Client: The target is an acyl carrier protein from Nonomuraea, and the binder is a nanobody, numbered sequentially along its chain.

Target: MDELTTAVRAAWEQSLNVSVGDDADFFRLGGDSMKAITICAKVEESCQVRPRLRVLFDNPRFDAYVNAVSEIVREKRP

Starting binder: QVQLQESGGGLVQAGGSLRLSCAASGISIPRLIVAWYRQTPGKQRERIAIIDRLGKIFYVDSVKGRFTISRDDAKNTMYLQMNSLIPEDTAVYYCNLLVVDDDYYRTFWGRGTQVTVSS

Consultant: All structures and binding effects here are computed predictions, not measurements.

Client: The first round is V100R+D101L, in the binder's CDR3. V100 rests against target R54 and F57, while D101 only grazes target R54. What does this do to affinity?

Consultant: It sharply lowers predicted affinity, and no reliable pose emerges. A long, positive arginine probably suits neither the aromatic surface of target F57 nor the charge of target R54, though the mutations are not separated.

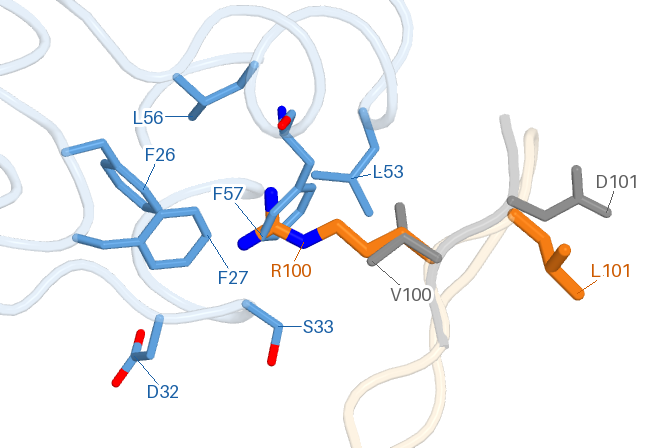
V100R+D101L overlaid on the earlier pose near target F27, L53 and F57, with old side chains gray, new ones orange and target residues blue. Dashes in these pictures mark polar contacts in a single prediction; only those that persist from model to model count as bonds in the text.

Client: In CDR3, L98 lies against target F57 and D103 forms a salt bridge with target R52. Does L98T+D103V make a better or a worse binder?

Consultant: A worse one, as modelled. T98 just brushes target S33, V103 just brushes target L53, and binder D102 loses its backbone hydrogen bond to target R54. Giving up both a hydrophobic contact and a charge pair is the likely cost.

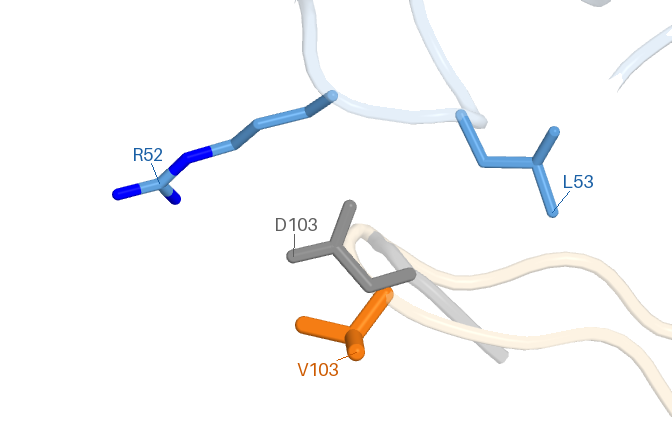
D103V beside target R52 and L53.

Client: CDR1's I33 touches target F57. CDR2's D52 sits against target F27, near the like charge of target D25. Does I33F+D52Y disrupt association?

Consultant: Yes, predicted association is severely disrupted, with no dependable pose. Two added rings may crowd the target's phenylalanines.

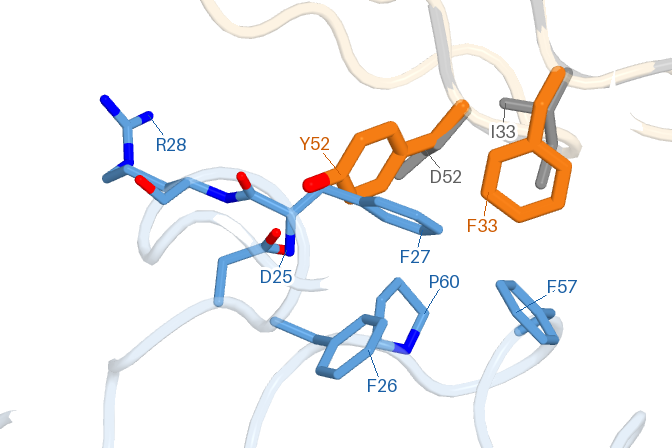
I33F+D52Y overlaid on the earlier pose near target D25, F27 and F57.

Client: F58, in CDR2, contacts target D25, F27 and R28. Will the target be bound less tightly after F58H?

Consultant: No, more tightly by prediction, so this becomes the running best. H58 still lies against target D25 and F27 and adds a hydrogen bond to D25, although binder K56 loses its salt bridge there. Histidine probably suits this polar edge because it offers a flat ring that can also donate a hydrogen bond.

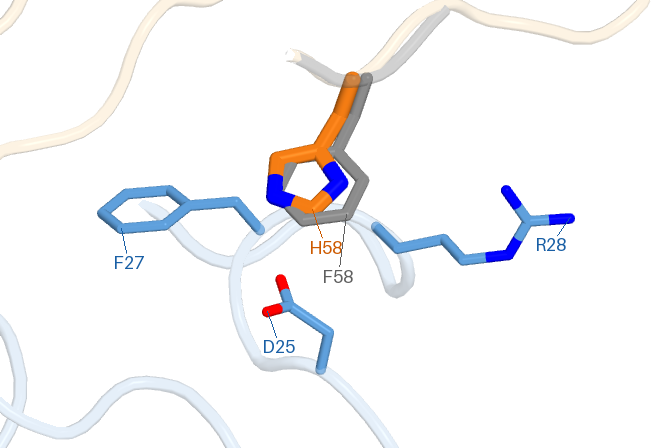
F58H with target D25, F27 and R28.

Client: With H58 carried forward, how does L32I+D101L affect affinity? CDR1's L32 has no lasting target contact, and D101 skims target L53 and R54.

Consultant: Predicted affinity rises, and both mutations join the running best. I32 stays off the target and L101 hardly meets target R54. However, binder D102 gains a salt bridge to target R52, and binder D103 a hydrogen bond to the backbone of target L53. The benefit may be indirect, through how CDR3 settles. It also makes V100R the likelier cause of the first round's loss.

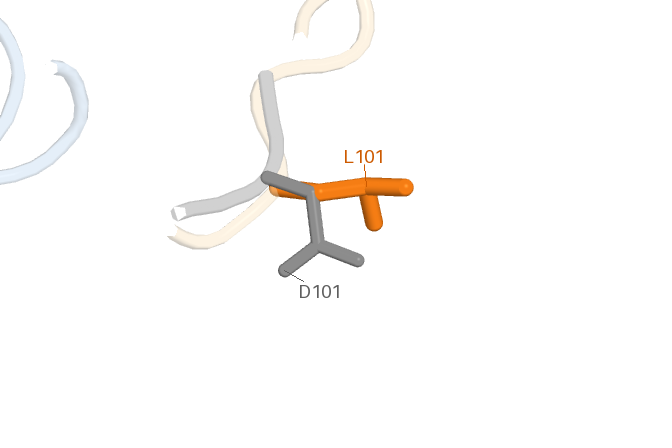
D101L, with no target residue close enough to draw.

Client: CDR2's R53 leans on target F57 and pairs with target D58, near the like-charged target R54. Binder D102 has that bridge to target R52, plus backbone hydrogen bonds to target L53 and R54. Is the binder better or worse with R53L+D102S?

Consultant: Far worse in the prediction, which finds no convincing pose. Removing two salt bridges at once is a plausible reason.

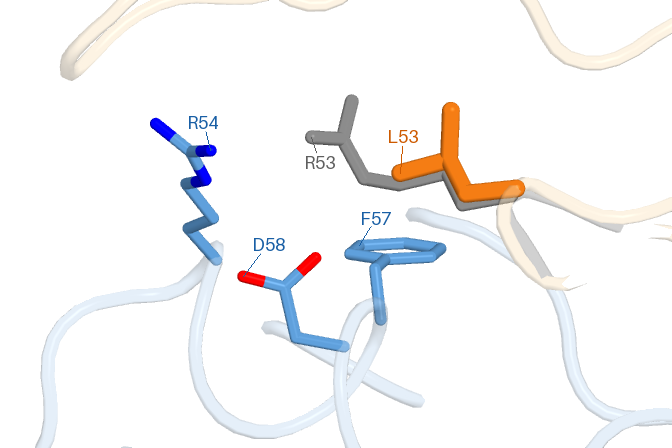
R53L overlaid on the earlier pose near target R54, F57 and D58.

Client: Does D52N+L101V disturb association? Binder D52 still sits against target F27 near D25, and L101 grazes target R54.

Consultant: Yes, modelled association suffers greatly and the pose becomes uncertain. The contacts do not explain this, since asparagine is similar in size to aspartate and should relieve the repulsion from target D25.

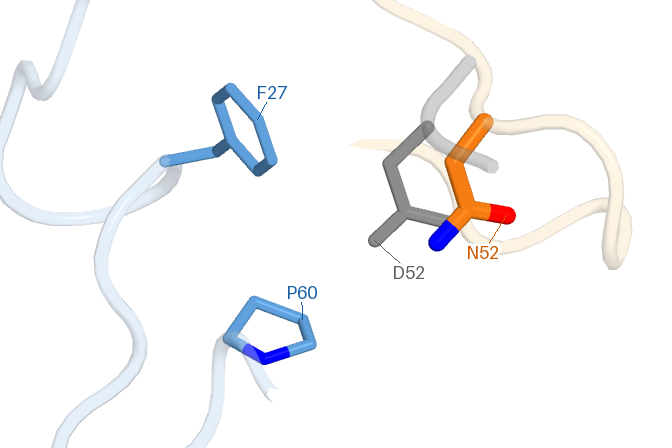
D52N overlaid on the earlier pose near target F27 and P60.

Client: D52E+D103G changes that same aspartate beside target F27, along with D103, which now bridges to target R50, rests on R52 and hydrogen-bonds to the L53 backbone. Is the target held less tightly?

Consultant: Yes, much less tightly by prediction, with no trustworthy pose. Glycine removes an acid from a positive patch and may loosen CDR3. Glutamate keeps the charge at binder position 52 but may be too long.

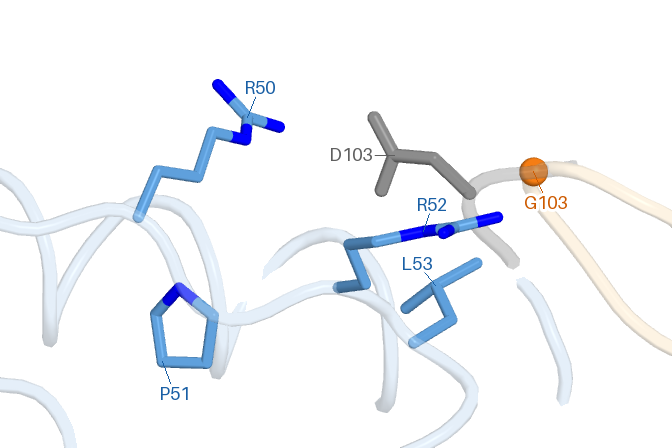
D103G beside target R50, R52 and L53.

Client: What does L101I+D102V do to affinity? L101 barely reaches target R54, while D102 pairs with target R52 and bonds to the backbone of target L53 and R54.

Consultant: It lowers computed affinity. I101 makes no consistent contact. V102 keeps both backbone hydrogen bonds and still touches target R52, but cannot form the salt bridge. That suggests the charge matters in addition to the backbone pairing.

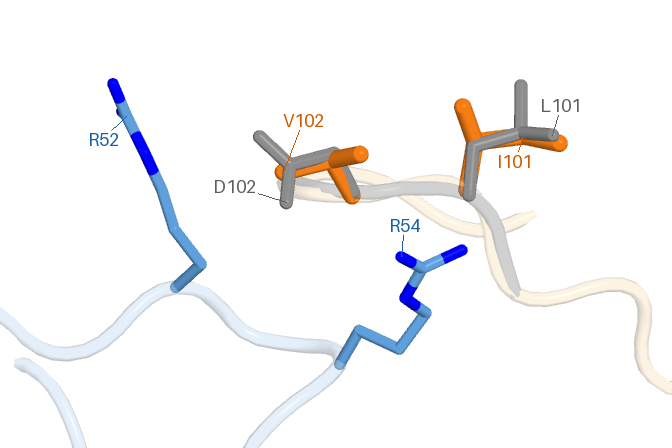
L101I+D102V with target R52 and R54.

Client: In CDR2, R53 contacts target F57 and D58, and L54 rests on target P60. Does R53Q+L54Y give a better binder or a worse one?

Consultant: A much worse one, by prediction. Q53 hydrogen-bonds to the backbone of target F57, while Y54 lies against target D58 and bonds to its backbone. These new bonds apparently cannot replace the salt bridge and the packing against target F57 and P60.

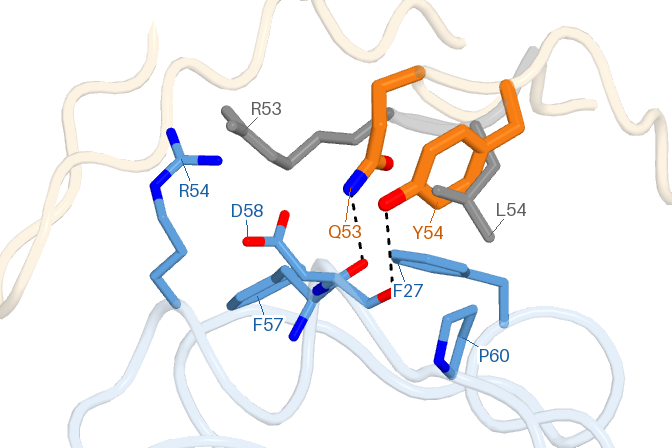
R53Q+L54Y with target F57, D58 and P60.

Client: Binder D52 adjoins target F27, and CDR3's Y105 spans target S33, I37 and L53. Is association disrupted by D52W+Y105I?

Consultant: Yes, it is predicted to be badly disrupted, leaving no credible pose. Tryptophan may be too bulky beside target F27, and isoleucine may cover less of the patch that tyrosine spans.

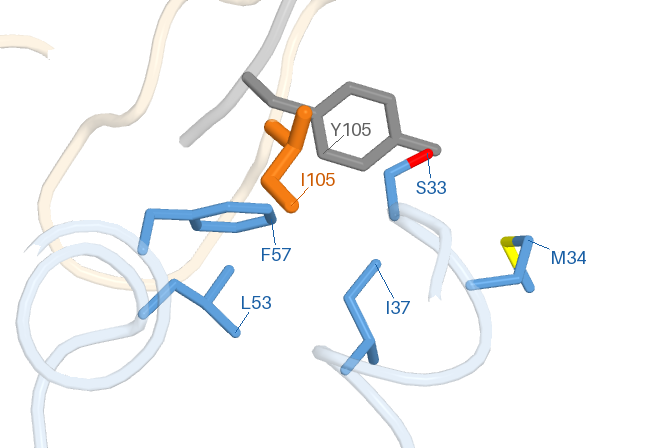
Y105I near target S33, I37 and L53.

Client: Will binding be less tight after D103G+Y105F? D103 engages target R50, R52 and L53, and Y105 covers target S33, I37 and L53.

Consultant: Yes, predicted binding is far weaker and no pose is well supported. Phenylalanine removes only a hydroxyl, so losing the acid at binder position 103 looks like the larger disturbance, but neither mutation is isolated.

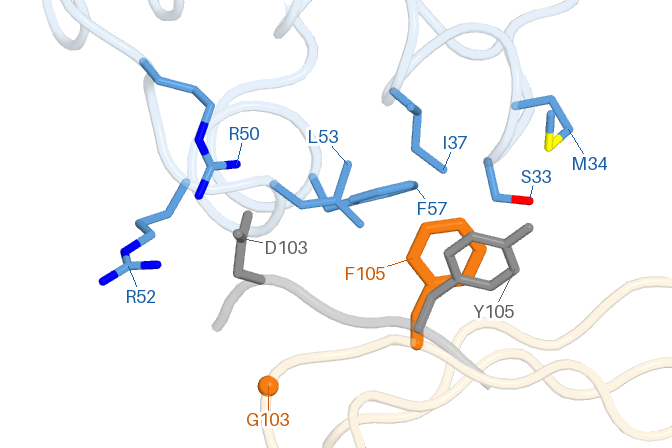
D103G+Y105F overlaid on the earlier pose near target I37, R50, R52 and L53.

Client: D103E+Y105E alters the same two residues, the acid by target R50 and R52 and the ring by target I37. What happens to affinity?

Consultant: It falls in the model. E103 still touches target R52 but loses the R50 bridge and the L53 hydrogen bond. E105 keeps target S33 and L53 but loses I37, while binder I33 picks up target F27. Charge alone seems insufficient at position 103, and an acid is probably a poor partner for the hydrophobic patch under 105.

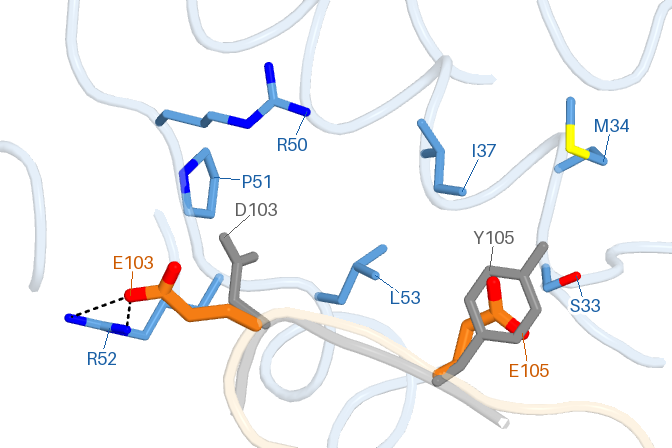
D103E+Y105E with target S33, I37, R50, R52 and L53.

Client: In the running best, L98 touches target S33 and F57. Does L98H make the binder better or worse?

Consultant: Much worse, as computed. H98 hydrogen-bonds to target S33 but gives up F57. Binder I33 gains target F27 and binder D102 gains a bridge to target R54, yet these do not compensate. This single mutation suggests that position 98 needs hydrophobic contact with target F57, consistent with the earlier threonine variant.

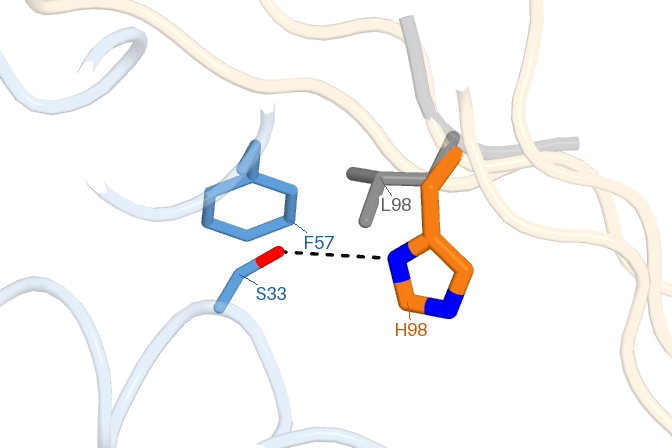
L98H with target S33 and F57.

Client: Does R53Y+Y105R interfere with association? R53 meets target F57 and D58, and Y105 meets target S33, I37 and L53.

Consultant: Yes, heavily by prediction, and no reliable pose remains. The likely trouble is that target D58 loses its positive partner while a charge lands beside hydrophobic target I37 and L53.

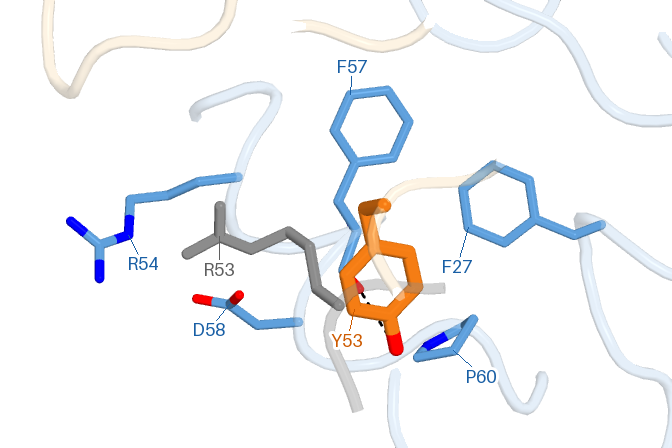
R53Y near target R54, F57 and D58.

Client: With D52 against target F27 and Y105 against target S33, I37 and L53, does D52T+Y105F loosen the hold on the target?

Consultant: Yes, the modelled hold is much looser. T52 and F105 both retain that packing, and binder L98 merely loses target S33, so the contacts explain little. Every replacement of binder D52 so far accompanies a large loss, hinting at a role in shaping CDR2, but each comes with a second mutation.

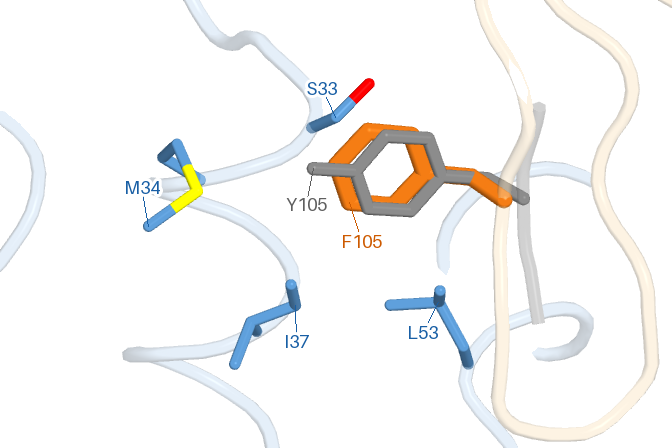
Y105F with target S33, M34, I37 and L53.

Client: V100 sits against target R54 and F57. What is the effect of V100F on affinity?

Consultant: Predicted affinity drops. F100 touches the same two residues, and again binder I33 gains target F27 and binder D102 bridges to target R54. But binder R53 loses its contact with target F57. The larger ring probably crowds its neighbour, so a compact side chain seems to fit best.

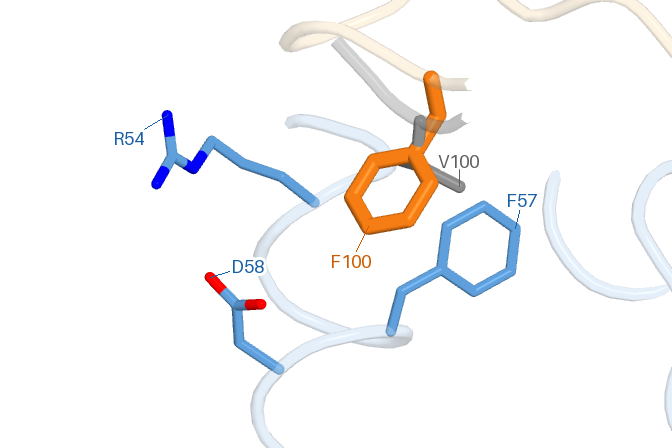
V100F with target R54, F57 and D58.

Client: CDR2's K56 shows its salt bridge to target D25 again in the running best, and CDR3's Y104 skims target L53. Is K56A+Y104S a change for better or worse?

Consultant: For better, by prediction, and both mutations enter the running best. A56 has no stable target contact, S104 still only skims target L53, and binder I33 gains target F27. The lysine's bridge appears dispensable, perhaps because binder H58 already engages target D25. The contacts do not really explain the gain, since weaker variants also pick up that F27 contact.

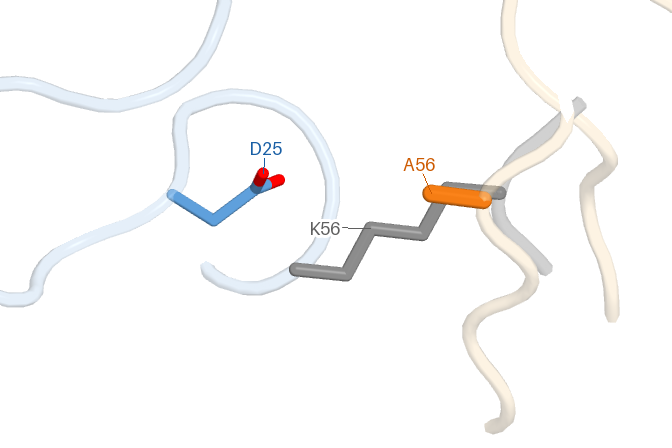
K56A beside target D25.

Client: Does D102S+S104G disrupt association? D102 holds target R52 by charge and target L53 and R54 through the backbone, while S104 grazes target L53.

Consultant: Yes, computed association is greatly weakened. S102 only brushes target R52 and R54, without the salt bridge or backbone bonds. G104 still grazes target L53, but binder D103 loses its hydrogen bond there. Losing the charge while adding a flexible glycine may let this stretch of CDR3 slip away.

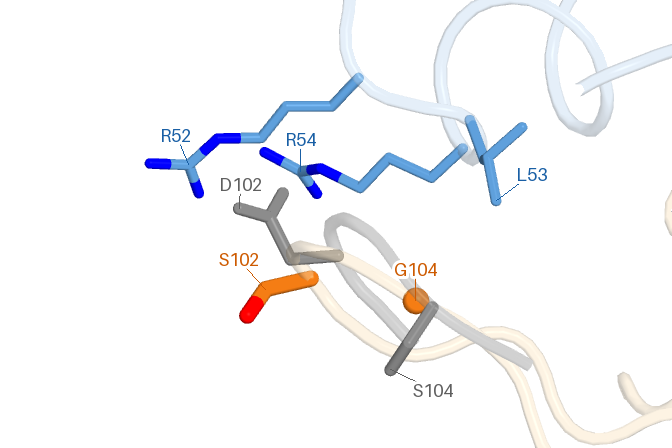
D102S+S104G with target R52, L53 and R54.

Client: Which design is best overall?

Consultant: The one carrying L32I+K56A+F58H+D101L+Y104S. Its interface is modelled with confidence, and it is predicted to bind far better than the starting nanobody.

Final binder: QVQLQESGGGLVQAGGSLRLSCAASGISIPRIIVAWYRQTPGKQRERIAIIDRLGAIHYVDSVKGRFTISRDDAKNTMYLQMNSLIPEDTAVYYCNLLVVLDDSYRTFWGRGTQVTVSS

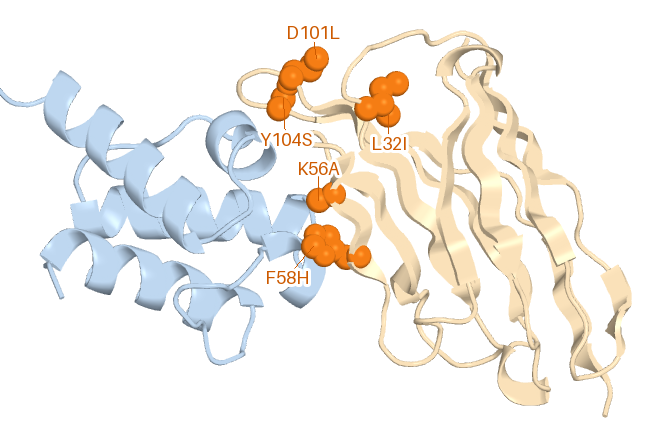
The final complex, with the target pale blue, the binder pale orange and side chains that differ from the start as orange spheres.

Client: What does this target want from a binder?

Consultant: The predictions favor compact hydrophobic side chains around target F27 and F57, supplied by binder I33, I50, L98 and V100. They also favor keeping binder Y105 across target S33, I37 and L53, and binder L54 on target P60.

Around that core, they favor aspartates at binder 102 and 103, facing target R52 and hydrogen-bonding to the adjoining backbone. Arginine suits binder 53, opposite target D58, and histidine suits binder 58, beside target D25. Binder R47, in the framework, bonds to the backbone of target F27 and G31 but is never varied. Binder D52 is safest kept despite the nearby like charge.

They disfavor polar residues at binder 98, bulk at 100, charge at 105 and loss of the acids at 102 and 103, with the firmest evidence at 98 and 100, where single mutations isolate the effect. The room for change appears to lie at the binder's margins, in positions 32, 56, 58, 101 and 104.